# Designing a minibinder for urease subunit gamma

The target is the gamma subunit of urease, the enzyme that hydrolyzes urea, from Sinorhizobium fredii.

Target sequence: MNLTPREKDKLLISMAAMVARRRLERGVKLNHPEAIALITDFVVEGARDGRSVAELMEAGAHVLTRDQVMEGIAEMIHDIQIEATFPDGTKLVTVHEPIR

Starting binder, 72 residues: MTREDLIDLLFKANKLAAKMAIGSESSHAEIAEELKEEFREFAINEEGISEEEFNEAYEEARKLYEEWVAAQ

Predicted starting complex, target first:
Amino acid sequence: MNLTPREKDKLLISMAAMVARRRLERGVKLNHPEAIALITDFVVEGARDGRSVAELMEAGAHVLTRDQVMEGIAEMIHDIQIEATFPDGTKLVTVHEPIR
Amino acid sequence: MTREDLIDLLFKANKLAAKMAIGSESSHAEIAEELKEEFREFAINEEGISEEEFNEAYEEARKLYEEWVAAQ
């Protein structure tokens, strides 16, 4: 089975999120790609679970706190826009000010 | 999942590991190993890839990555 570039990106993000989760659990502060991967994966999985766009926009901003990321990372990420597949179709979820 | 897809994913995982290592307490090699193991579990348990097929794809991806780095 051949994977599209988008499908490959989702797999990479999923695997990166698993690695980042373990690092977070060990008390390691996350860098930019790790933070993006965790928040993106949270939204993508929540969409598959049927949570609403509005719910995911809110909950996505509570995945990581400022003390869980390296200095400066929270200020670098103003918003994250995620194209996620819901049971009723593909929608855009924007998590504004995702690290607080 | 085809052999070519797996090689491409593992190559990209090495690139991603390098980015994840920037400013990290973990080395590139440690992160790359963690990503490799996640892909191994996925490939073997969910896609039916044999351990031998996975190892062959991994070795090819590693060589491609080393060549890519040397060409930078």

The site is mostly helical. Target Leu11, Leu12, Met15, Ala16, Met18 and Val19 form a hydrophobic strip, with the target's N-terminus and Lys8 at one end and its Arg22, Arg23, Arg26 and Asn31 at the other. The binder meets it with two helices and adjoining loops.

All structures and binding effects described here are computed, not measured. Each variant is built on and compared with the template, the best design so far. Residues belong to the binder unless marked as the target's.

## Variant 1

Q: What does A13S/S26D/E47M do to the starting design?

A: Predicted binding is stronger, and this becomes the template. Loop residue Ser26 hydrogen-bonds to target Arg23, whereas Asp26 forms salt bridges with target Arg23 and Arg26. Position 13 only grazes the target and position 47 makes no lasting contact, so the added charge is the likeliest cause, though it is not tested alone.

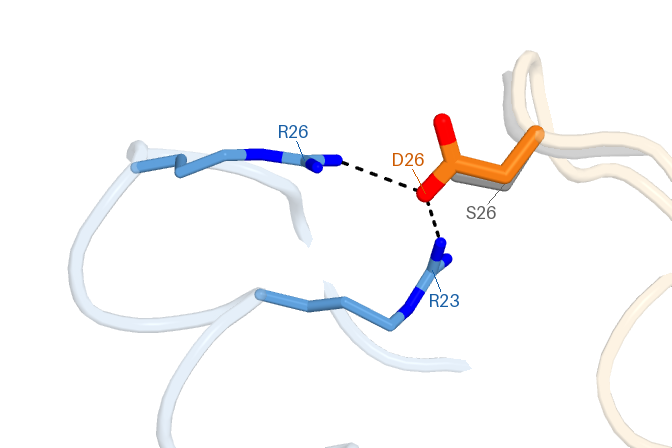
S26D beside target Arg23 and Arg26, with the old side chain gray, the new one orange and target residues blue. Throughout, dashed lines are the polar contacts of just the one model drawn; a bond that most other predictions lack is treated as absent in the text.

## Variant 2

Q: How does D8W/I22L/S24W/D26Y fare?

A: Predicted binding is much weaker, with no reliable placement of the binder. The edits remove the charges that pair Asp8 with target Lys8 and Asp26 with the target arginines. Bulky aromatics may be poor substitutes.

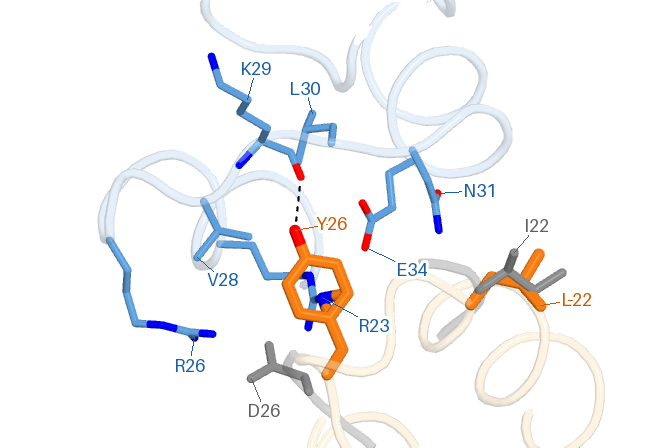
D26Y/I22L near target Arg23, Arg26 and Asn31.

## Variant 3

Q: What follows from K19E/I22G/D26E/F39I?

A: The predicted effect is strongly negative. Glu26 keeps the charge of Asp26 but loses its salt bridges, perhaps because it is longer or because Gly22 loosens the loop. Backbone hydrogen bonds from positions 19 and 22 to target Asn31 also disappear. In helix 2, Ile39 reaches only target Met15, though that need not explain the decline.

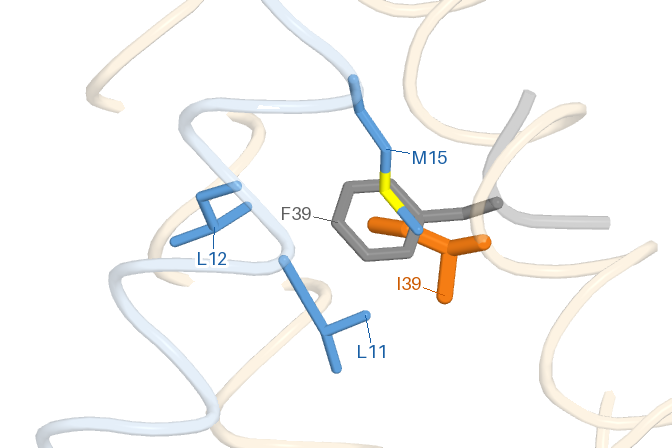
F39I with target Leu11, Leu12 and Met15.

## Variant 4

Q: How does T2S/E38V compare with the template?

A: Predicted binding is about the same, so the template stays. Position 2 trades contact with target Met1 for a hydrogen bond to target Asn2. In helix 2, Val38 still rests on target Met15 and Met18 but lacks the glutamate's salt bridge to target Arg22, suggesting that this bridge is dispensable.

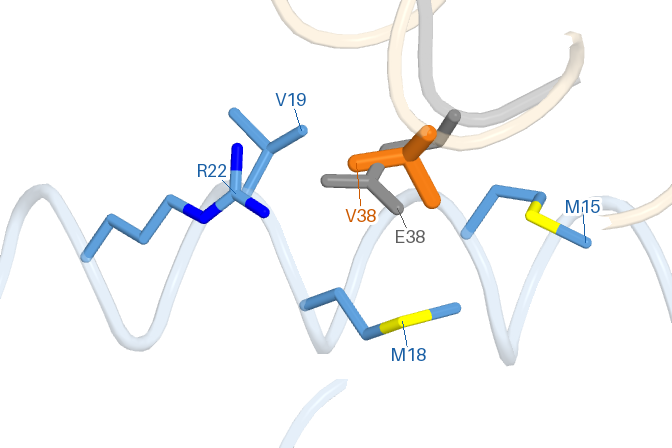
E38V with target Met15, Met18, Val19 and Arg22.

## Variant 5

Q: What happens with L9M/D26Q/E34T/E38Y?

A: Predicted binding is far weaker, and the complex becomes uncertain. Asp26, Glu34 and Glu38 all pair with target arginines in the template, so neutralizing them together is plausibly costly. Replacing Leu9, which nestles against target Lys8, Leu11 and Leu12, may contribute.

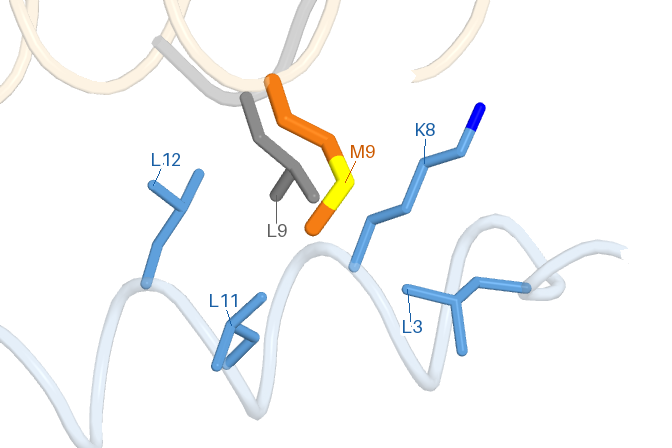
L9M among target Leu3, Lys8, Leu11 and Leu12.

## Variant 6

Q: What is the effect of T2L/L35W?

A: The predicted effect is strongly negative, leaving no trustworthy bound structure. Leu35 in helix 2 sits against target Met15 and Val19, where tryptophan may be too large. The change at Thr2, beside target Met1, cannot be ruled out.

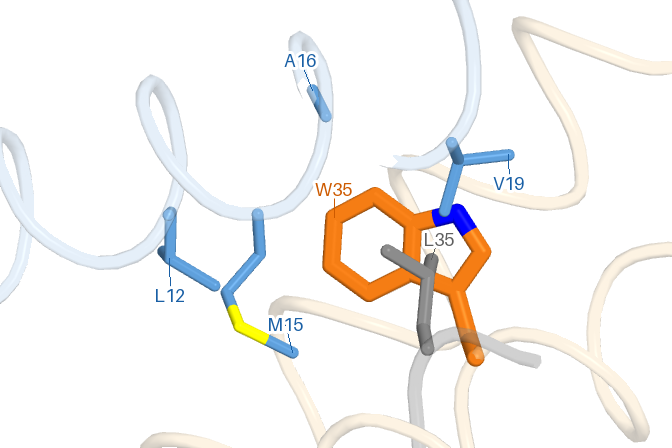
L35W facing target Leu12, Met15, Ala16 and Val19.

## Variant 7

Q: Where does I31K/E34K/E38Q leave the design?

A: Predicted binding is weaker. Lys34 gives up the salt bridge to target Arg22 and lies near target Arg23 and Arg26. Lys31 pairs with target Glu34 but also approaches target Arg23, while Gln38 holds target Arg22 by a hydrogen bond in place of a salt bridge. Repulsion between positive charges probably outweighs the new pairings.

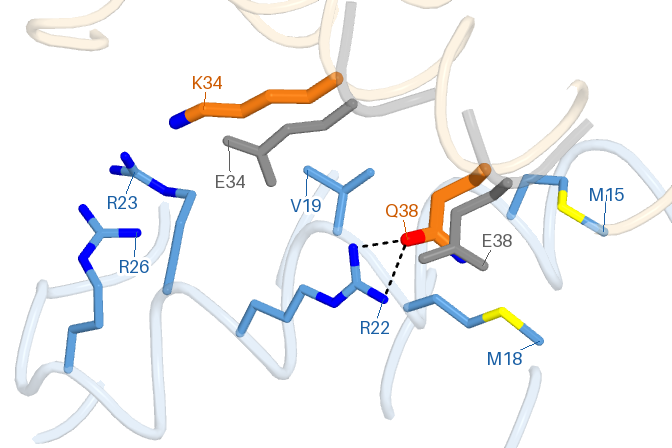
E38Q/E34K near target Met15, Arg22, Arg23 and Arg26.

## Variant 8

Q: What comes of S13E/M20S/A21T/E38V?

A: Predicted binding is much weaker, and the binder cannot be placed with confidence. Met20, near the end of helix 1, covers target Ala16, Val19, Pro33 and Glu34 in the template. Small, polar serine probably cannot fill that space, although the accompanying edits may share the blame.

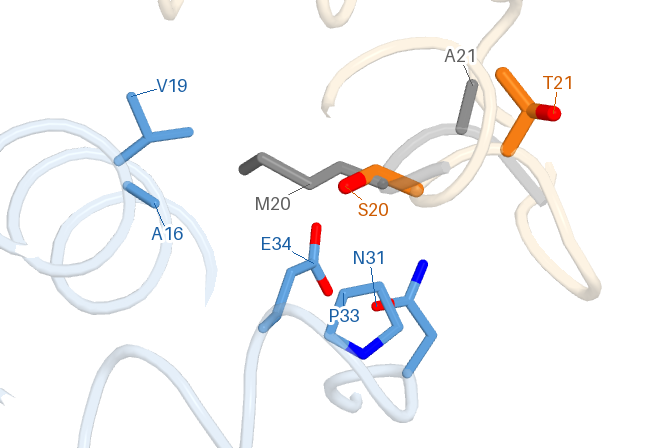
M20S/A21T with target Ala16, Val19, Asn31, Pro33 and Glu34.

## Variant 9

Q: How does M20T/F39V/F42L perform?

A: The predicted effect is large and negative, with no dependable model of the complex. Each edit shrinks a side chain on the hydrophobic strip, where Phe39 and Phe42 both contact target Leu11 and Met15. The combined loss of buried surface may be too great.

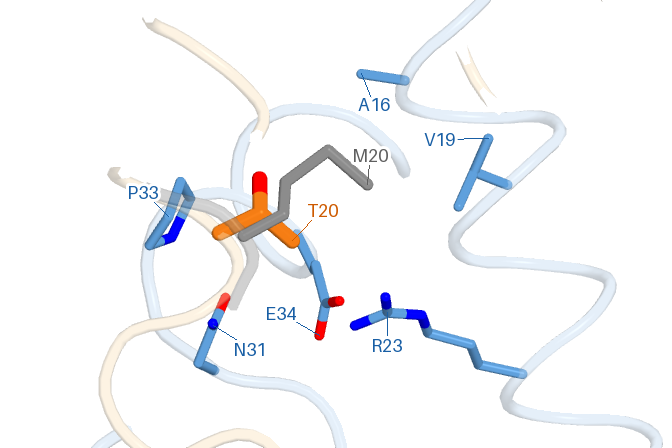
M20T near target Ala16, Val19 and Pro33.

## Variant 10

Q: What does D5Q/K12L/A21T change?

A: Predicted binding is essentially unchanged, and the edits are not kept. In helix 1, Gln5 loses the salt bridge to target Lys8 but hydrogen-bonds to target Met1 and Asn2. Leu12 removes a positive charge beside that lysine, and position 21 remains peripheral. Gains and losses may cancel.

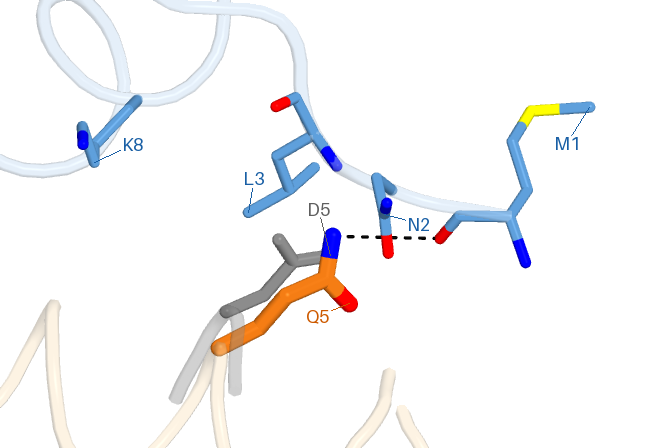
D5Q with target Met1, Asn2, Leu3 and Lys8.

## Variant 11

Q: What results from M1I/I22Y/D26I/E38M?

A: Predicted binding is far weaker. Ile26 still touches target Arg23, and Met38 extends onto target Val19, but positions 26, 34 and 38 all lose their salt bridges. Tyr22 keeps the backbone bond to target Asn31. Nonpolar contact apparently cannot replace so much charge pairing.

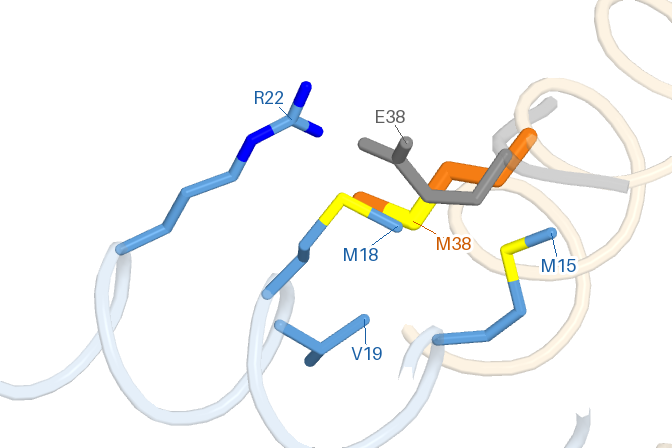
E38M against target Met15, Met18, Val19 and Arg22.

## Variant 12

Q: How does the template respond to M1W/M20I/S24W/D26W?

A: The predicted effect is strongly negative, and the binder's position is doubtful. Losing the charge of Asp26, the reach of Met20 and the hydrogen bond from Ser24 to target Arg23 could each matter.

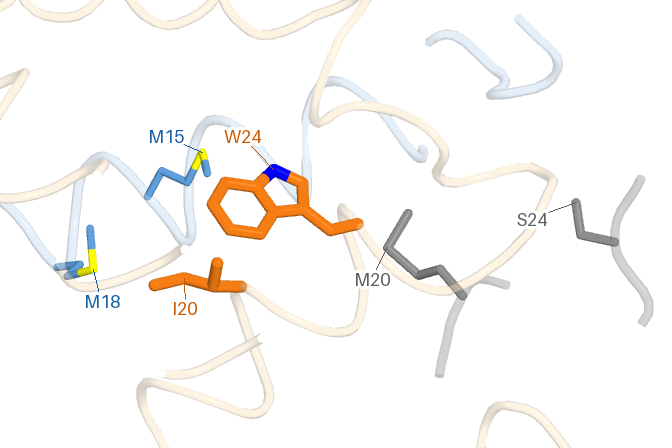
M20I/S24W with target Met15 and Met18, the old binder superimposed on the new pose.

## Variant 13

Q: What does T2S/I31Y do?

A: Predicted binding is stronger, making this the template. Ile31 in helix 2 only brushes target Arg23. Tyr31 lies against target Val19, Arg23 and Glu34 and hydrogen-bonds to the latter two, as suits a ring with a polar tip. Ser2 again bonds to target Asn2, but T2S brings no evident gain in variant 4, so tyrosine is the likelier contributor.

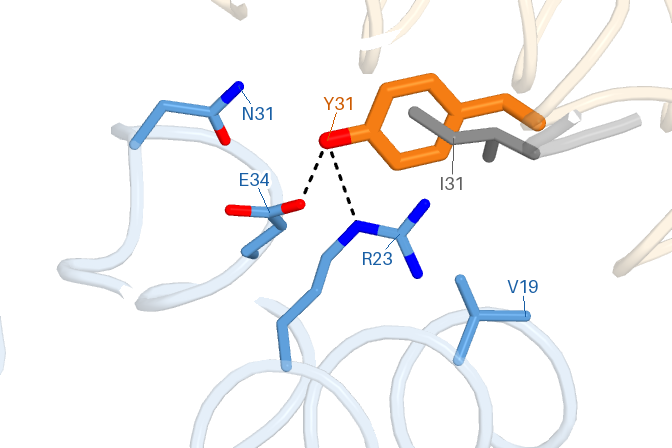
I31Y with target Val19, Arg23, Asn31 and Glu34.

## Variant 14

Q: How does K12Q/F39L fare?

A: The predicted effect is neutral, and the template stands. Gln12 removes the like charge near target Lys8. Leu39 keeps contact with target Met15 but lets go of target Leu11 and Leu12, so the aromatic ring appears optional.

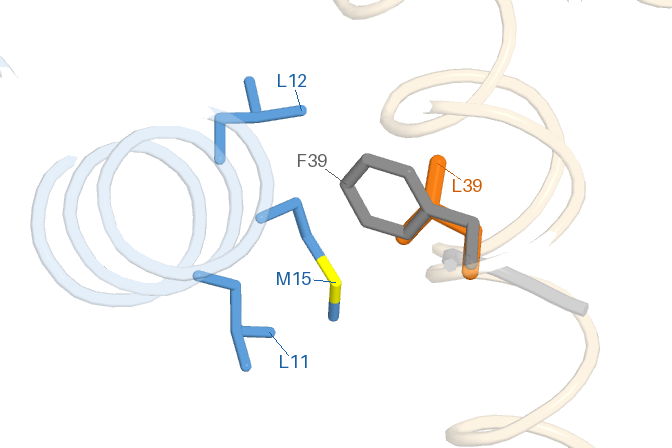
F39L beside target Leu11, Leu12 and Met15.

## Variant 15

Q: What follows from I7V/K12Q/K19D/E38V?

A: Predicted binding hardly moves, so nothing carries forward. Position 19 largely withdraws from target Pro33, Gln12 still touches target Leu12, and Val7 lies outside the interface. Position 38 loses its bridge to target Arg22, but Glu37 takes up that partner, which may compensate.

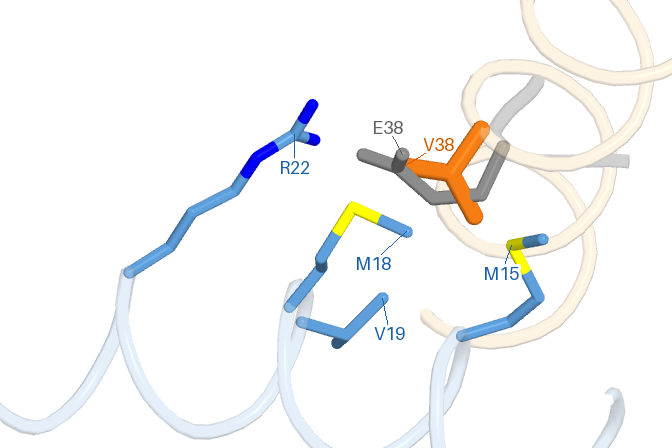
E38V near target Met15, Met18, Val19 and Arg22.

## Variant 16

Q: What happens with S24Y/D26R/E34I?

A: Predicted binding is much weaker. Unlike the serine, Tyr24 makes broad contact, including with target Leu30, Asn31 and Met70. However, Arg26 puts positive charge beside target Arg23 and Arg26, and Ile34 forfeits salt bridges to target Arg22 and Arg23. The electrostatic cost probably dominates.

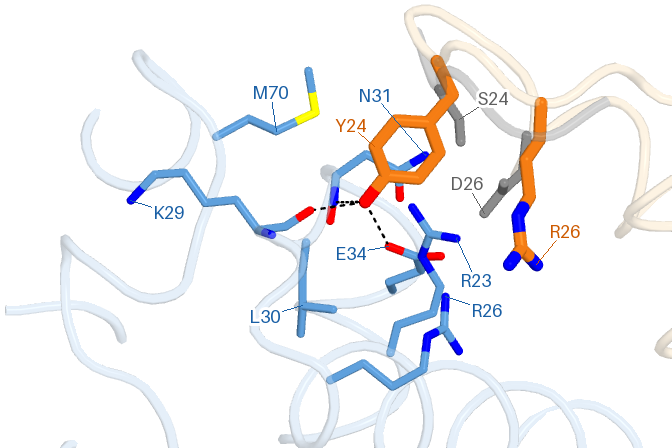
S24Y/D26R among target Arg23, Arg26, Leu30, Asn31 and Met70.

## Variant 17

Q: How does K36R/E38V/F39L/F42H compare with the template?

A: The predicted effect is positive, and the edits are kept. Val38 loses the bridge to target Arg22, Leu39 retains only target Met15, His42 retains only target Leu11, and Arg36 has no stable partner. These contacts do not explain the gain. Changes elsewhere may help: Glu30 pairs with target Arg23, Leu9 regains target Leu12, and the two chains' Met1 backbones form a hydrogen bond.

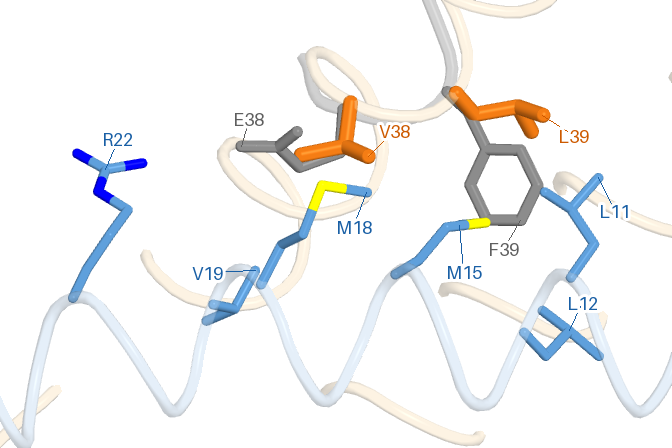
E38V/F39L with target Leu11, Leu12, Met15, Met18 and Arg22.

## What this target wants

Variant 17 is the overall best, with predicted binding much stronger than at the start. It carries T2S/A13S/S26D/I31Y/K36R/E38V/F39L/F42H/E47M.

Final sequence: MSREDLIDLLFKSNKLAAKMAIGSEDSHAEYAEELREVLREHAINEMGISEEEFNEAYEEARKLYEEWVAAQ

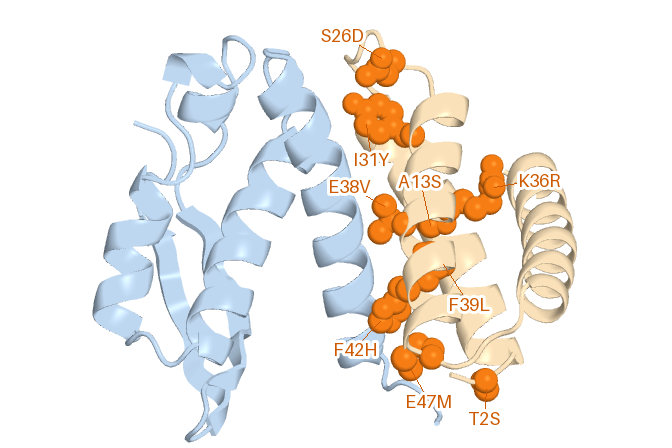
The final complex, with the target pale blue, the binder pale orange and side chains that differ from the start as orange spheres.

The predictions favor acidic residues facing the target's arginines, especially Asp26 and Glu34, supported by Glu30. Every variant replacing either of the first two has weaker predicted binding, though always alongside other edits. They also favor tyrosine at position 31, where nonpolar and polar target surfaces meet.

Hydrophobic Leu9, Met20 and Leu35 cover the strip. At its ends, Asp5 and Asp8 pair with target Lys8, and the backbones of Met20 and Ile22 bond to target Asn31. Positions 12, 38, 39 and 42 appear more tolerant.

The predictions argue against positive or neutral side chains at positions 26 and 34, shortening Met20, and a residue as bulky as tryptophan at position 35.